Designing a minibinder against the toxin CcdB

Binding this site on CcdB, a toxin from Sphingomonadaceae, poses a chemical problem: nonpolar side chains lie among exposed backbone groups, and a partner must cover the first without stranding the second away from water. Every structure and outcome described here came from computational prediction, and none was measured.

The target sequence: MAKFDVHRLADGTLVVDCQSDLVDVFDSRFVVPLVRPGSINVPIRRLMPAFDVAGEQRVMATPFASAMAKWALGPAIGSLAAHDLEISMALDVLISGI

The starting 93-residue minibinder: GPSLREALERALARTEAHAAALAAIYEAMVLDPREKEIFRRLREAVEAGAPYEELMRIAGESELLNKFGESVTEMLLARIEYLRQRLAELDRQ

Folding the sequences together gives this model.
């Protein structure tokens, strides 16, 4: 599994893997949900960017970032590596303060 | 520079502010009125300096925070408790 891979969880939820490949020695990954537009409000746009994922728009729900067990992720269905800077900026807002 | 006590007090204040701000963002983000109420209660409890057990109990009511694993919110609450314990240790010395 690689940073920026997109996974579909057992309940159908999409997440993006935001954990560095250099620290892939734990049984967990740091993930952020990718939710349907309209399922949440977007109070801070830089914190919650939107991307095309498999032909559908998805909003990165950065405030719900979580550590999740590797075995729960399953295989990757795509990648957001092309959006690495936007994702990194969103995580910086979360981590460095709002 | 600041003393160890001052550094810990500043880190605690920043972490509490961060947890409260995140709870306010959750409240604005979610559509479900039940989840909004949980996040308002969490923010208010953080601002009031509530004990760790109460903060975790409120956070534990949220289906959204408990959906994936350990959330950033739970990590911030644990850091608040850690910093409180460090300050309590200094008061006992």
């Amino acid at each position: 599994m690689a940073k920026f891979d997109v996974h579909r969880l057992a309940d159908g939820t999409l997440v993006v893997d935001c954990q560095s490949d250099l620290v892939d020695v734990f049984d967990s990954r740091f993930v952020v949900p990718l939710v349907r537009p309209g399922s949440i409000n977007v109070p801070i746009r830089r914190l919650m960017p939107a991307f095309d994922v498999a032909g559908e728009q998805r909003v990165m729900a950065t405030p719900f970032a979580s550590a999740m067990a590797k075995w729960a992720l399953g295989p990757a269905i795509g990648s957001l590596a092309a959006h690495d800077l936007e994702i990194s900026m969103a995580l910086d807002v979360l981590i460095s303060g709002i | 520079g600041p003393s160890l006590r001052e550094a810990l007090e500043r880190a605690l204040a920043r972490t509490e502010a961060h947890a409260a701000a995140l709870a306010a963002i959750y409240e604005a983000m979610v559509l479900d009125p039940r989840e909004k109420e949980i996040f308002r209660r969490l923010r208010e409890a953080v601002e009031a300096g509530a004990p760790y057990e109460e903060l975790m109990r409120i956070a534990g009511e949220s289906e959204l925070l408990n959906k994936f694993g350990e959330s950033v919110t739970e990590m911030l609450l644990a850091r608040i408790e850690y910093l409180r314990q460090r300050l309590a240790e200094l008061d006992r010395q």

Binder helix 1 lay across target P43, P63, F64 and L94, while a loop and the start of helix 4 followed target residues 64 to 67. Each design made one substitution in the current lead, initially this starting binder.

The first design, F68→G, scored below the start. In the binder's loop, the phenyl ring had rested against target L9, T13 and P33, whereas glycine held no lasting contact. Binder L22 and V72 also lost target L94. Uncovering nonpolar surface probably accounted for the drop.

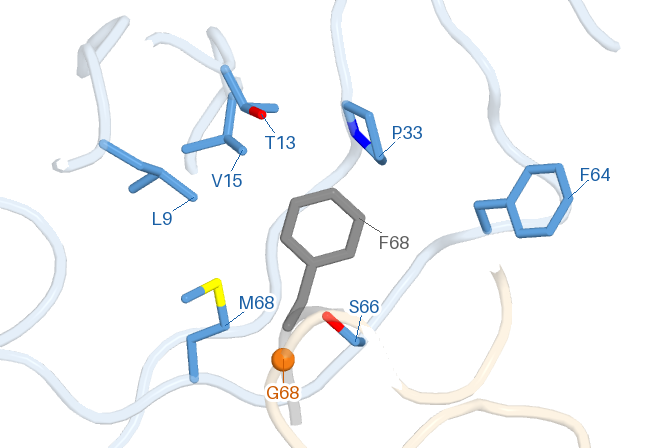
F68→G near target L9, T13 and P33, with the old side chain gray, the new one orange and target residues blue. Each close-up shows one of several predicted models, with close polar atoms joined by dashes; a bond that most other predictions lack is treated as absent in the text.

E70→S left the modelled interaction about the same. This binder loop residue bonded backbone to backbone with target A67, and serine did likewise, suggesting that the glutamate's charge added little.

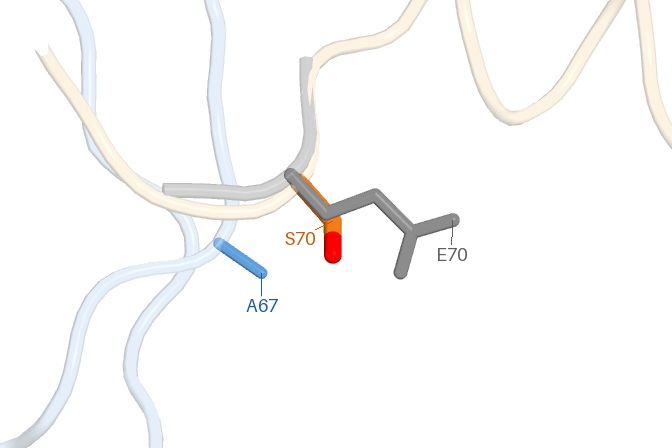
E70→S beside target A67.

Next door, S71→A also scored level with the current lead. Both side chains only grazed the target around A65 and S66. Among several shifts, binder E70 lost its backbone hydrogen bond to target A67 while binder G69 gained one to target F64, perhaps an even trade.

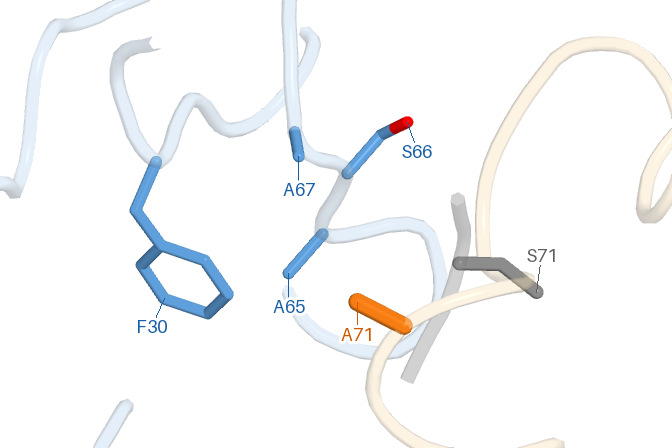
S71→A near target F30, A65, S66 and A67.

With V72→W, the modelled interaction got stronger, and this design became the current lead. In binder helix 4, tryptophan kept valine's backbone bond to target A65 and its contact with L94, but no longer packed against F30 or A65. A larger ring may bury more surface, though the contacts alone did not explain the gain.

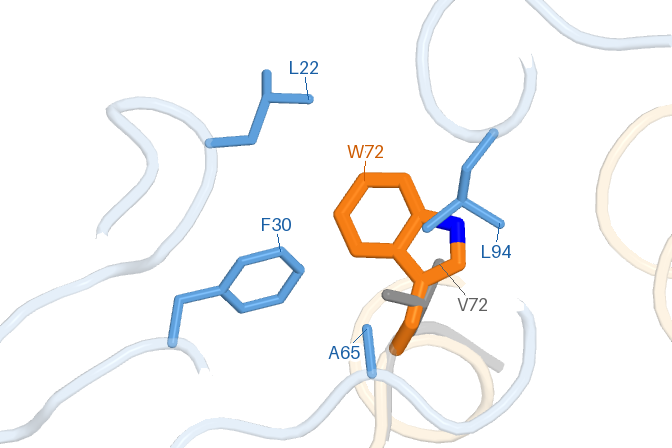
V72→W among target L22, F30, A65 and L94.

E70→G scored below the new lead. The backbone bond to target A67 disappeared, glycine merely brushed target S66, and binder F68 lost target L9. Since serine had been tolerated, glycine's flexibility was the likelier cause than the missing charge.

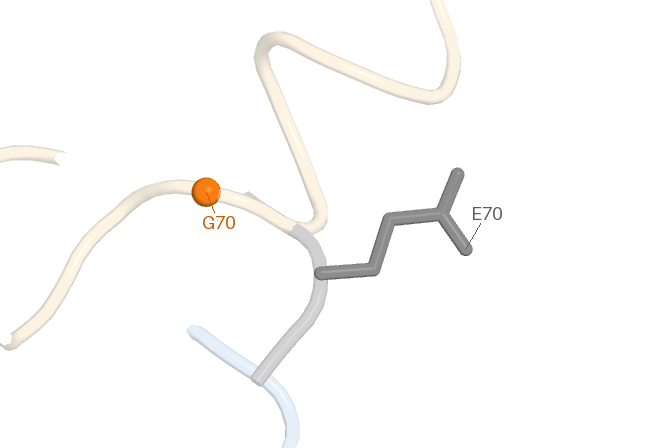
E70→G, with the old binder laid onto the new pose.

L65→Q made the modelled interaction far weaker. The binder's loop leucine had pressed against target F64, which glutamine hardly reached. Binder V30 also lost that ring, and binder F68 lost target L9 and M68. A polar amide apparently unsettled a whole nonpolar cluster.

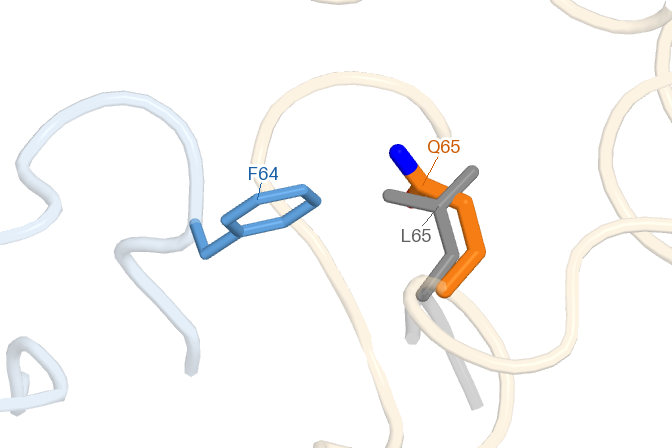
L65→Q beside target F64.

M29→Y scored far below the current lead, and the binder could not be placed reliably. At the end of helix 1, methionine had nestled among target P43, M48, P63 and F64 while its backbone bonded to target N41. A rigid ring probably could not fit where the flexible chain had.

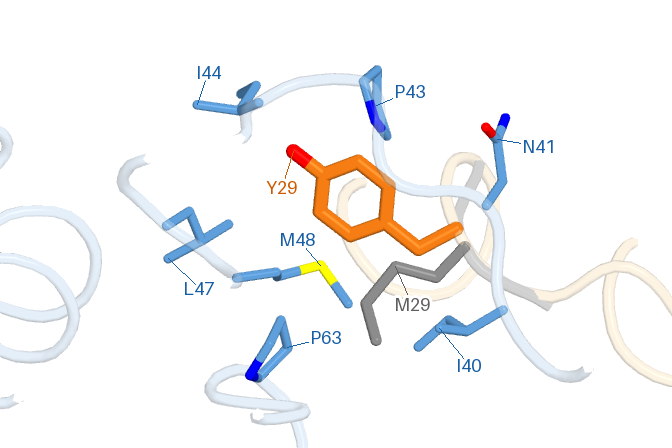
M29→Y among target N41, P43, M48 and P63.

The modelled interaction also became far weaker with K67→Y, which yielded no trustworthy bound arrangement. The binder's loop lysine had formed a salt bridge with target D11 and a hydrogen bond to target T13. Tyrosine has no positive charge, and its bulk may also have suited this polar spot poorly.

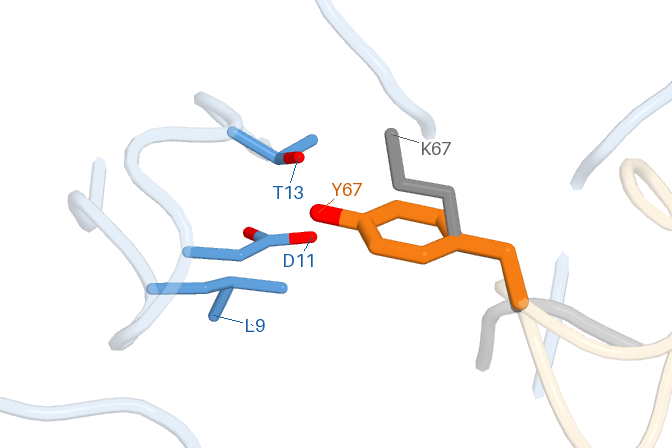
K67→Y laid onto the earlier design's pose, near target L9, D11 and T13.

E70→I made no appreciable difference. Isoleucine preserved the backbone bond to target A67. Acidic, small polar and branched nonpolar residues had now all served here, while glycine had not, which pointed to backbone shape as the requirement.

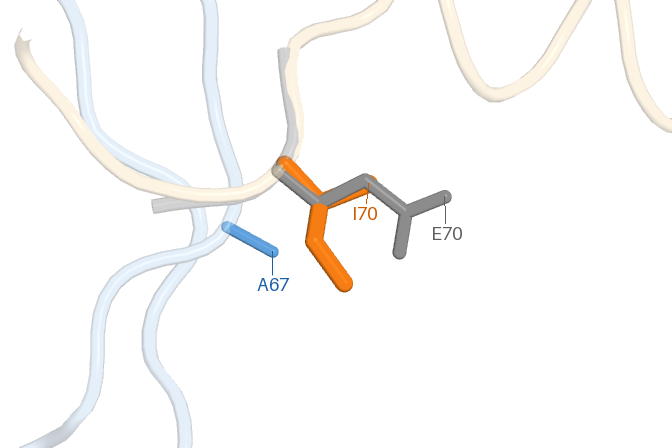
E70→I beside target A67.

L22→K fell far below the current lead. Leucine in binder helix 1 had lain against target P63; with lysine, the prediction settled on no dependable complex. The likely cost was removing water from a charge next to nonpolar surface.

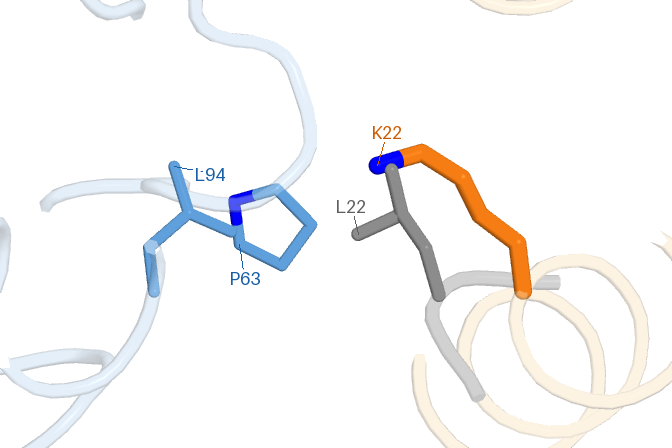
Binder L22→K near target P63 and L94.

M75→R weakened the modelled interaction. Methionine in binder helix 4 had touched target A67, but arginine found no stable partner, and binder I25 lost target P63. An alanine methyl offers nothing to a charged group, which may explain the decline.

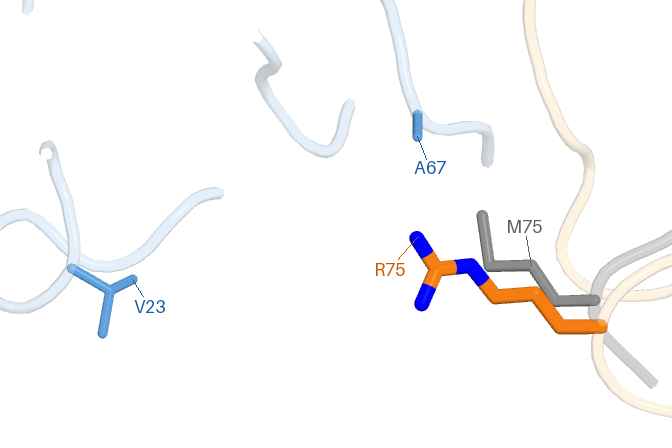
M75→R near target V23 and A67.

A28→P scored far below the current lead, leaving the binder's placement uncertain. Alanine had contacted target P43 and made a hydrogen bond through its backbone to target N41. Proline lacks an amide hydrogen and restricts the backbone, so it plausibly distorted this end of helix 1.

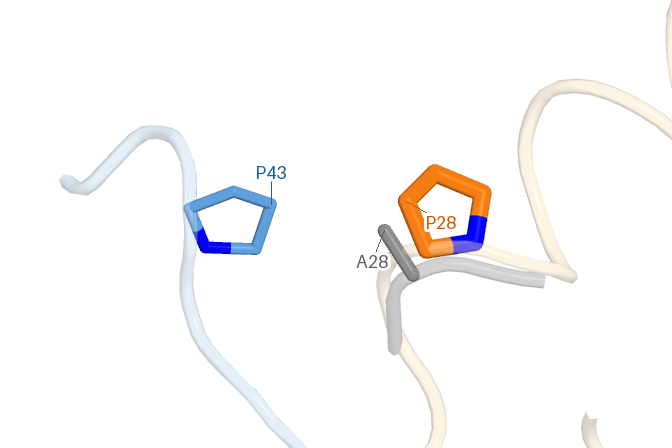
A28→P beside target P43.

W72→Y scored above the current lead and replaced it. Tyrosine retained the backbone bond to target A65 and the contact with L94, and added packing against target A65 and I95, although binder I25 lost target P63. The single ring seemed to fit this surface better than either valine or the larger indole.

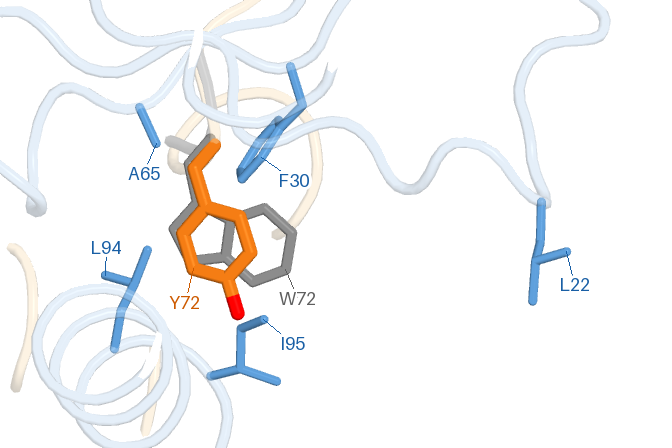
W72→Y among target F30, A65, L94 and I95.

With M29→A, the modelled interaction got weaker. Alanine kept the backbone bond to target N41 and touched I40 and P43, but could not reach target M48, P63 or F64. Taken with the tyrosine result, this suggested a pocket that needed filling but had limited room.

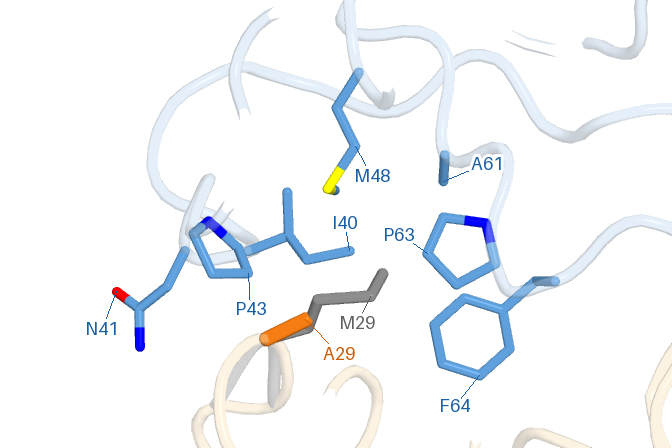
M29→A among target N41, P43, M48, P63 and F64.

L31→N scored on a par with the current lead and was not kept. This binder loop position exchanged packing against target S39 and I40 for a hydrogen bond to target N41, while binder F68 picked up target V15. The gains and losses may have cancelled.

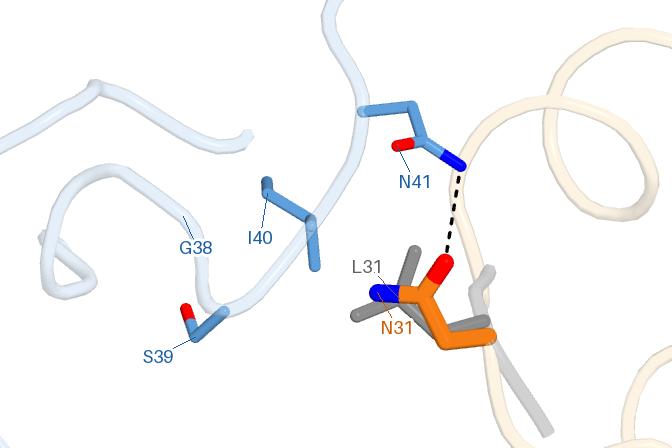
L31→N near target S39, I40 and N41.

S71→D came in below the current lead. Aspartate, like serine, only skimmed target A65 and S66, but neighbouring binder Y72 stopped packing against target A65. Alanine had been harmless, so a charge close to the paired backbones was possibly the problem.

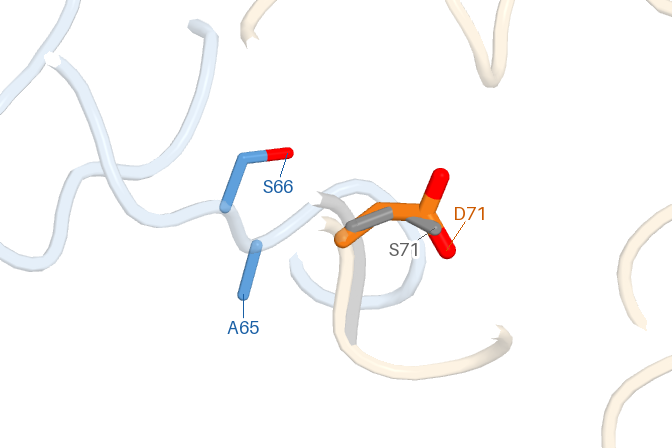
S71→D beside target A65 and S66.

Y26→Q strengthened the modelled interaction and was carried forward. In binder helix 1, glutamine kept the hydrogen bond to the backbone of target P63 and the contact with target F64, while giving up packing on P63. Elsewhere, binder M29 gained target A61, binder F39 gained target F64, and binder K67 gained packing on target T13. A slimmer hydrogen-bond donor may have let its neighbours settle closer.

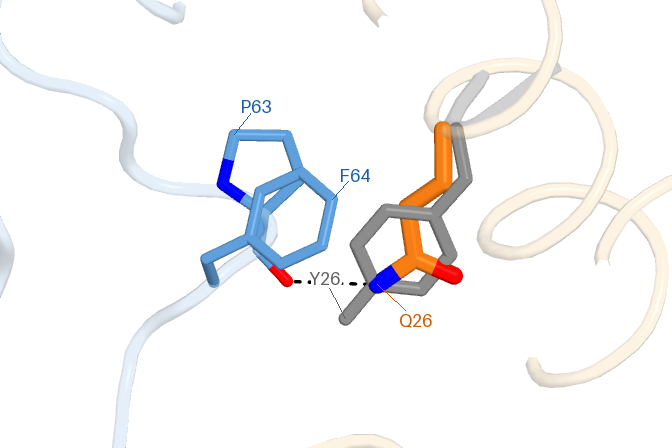
Y26→Q beside target P63 and F64.

That design was the best overall. It differed from the start by Y26→Q and V72→Y, the latter reached through tryptophan, and it scored far above the start with a confidently predicted interface.

The final sequence: GPSLREALERALARTEAHAAALAAIQEAMVLDPREKEIFRRLREAVEAGAPYEELMRIAGESELLNKFGESYTEMLLARIEYLRQRLAELDRQ

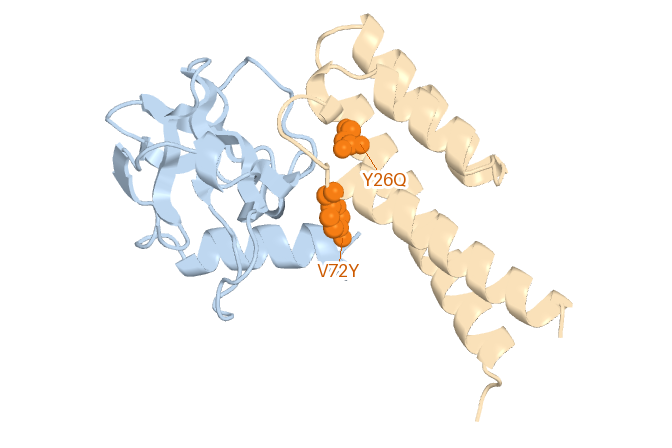
The final complex, with the target pale blue, the binder pale orange and the substituted side chains Q26 and Y72 as orange spheres.

The predictions favored a binder that surrounded target P63 and F64 with nonpolar side chains, notably leucine at binder positions 22 and 65 and a long, flexible methionine at 29. Beside them, glutamine at 26 supplied a hydrogen bond with little bulk. Aromatic rings suited the flanks: binder F68 over target L9 and P33, and binder Y72 against target L94 and I95. Methionine was preferred to arginine at binder position 75, and lysine to tyrosine at 67, although the lysine's salt bridge was absent from the final model.

Backbone hydrogen bonds tied binder positions 28 and 29 to target N41, and 70 and 72 to target A67 and A65. Binder positions 31 and 70 tolerated quite different side chains. The predictions argued against glycine at binder positions 68 and 70, proline at 28, charge at 22, 71 or 75, a polar amide at 65, and either a bulky ring or a very short side chain at 29.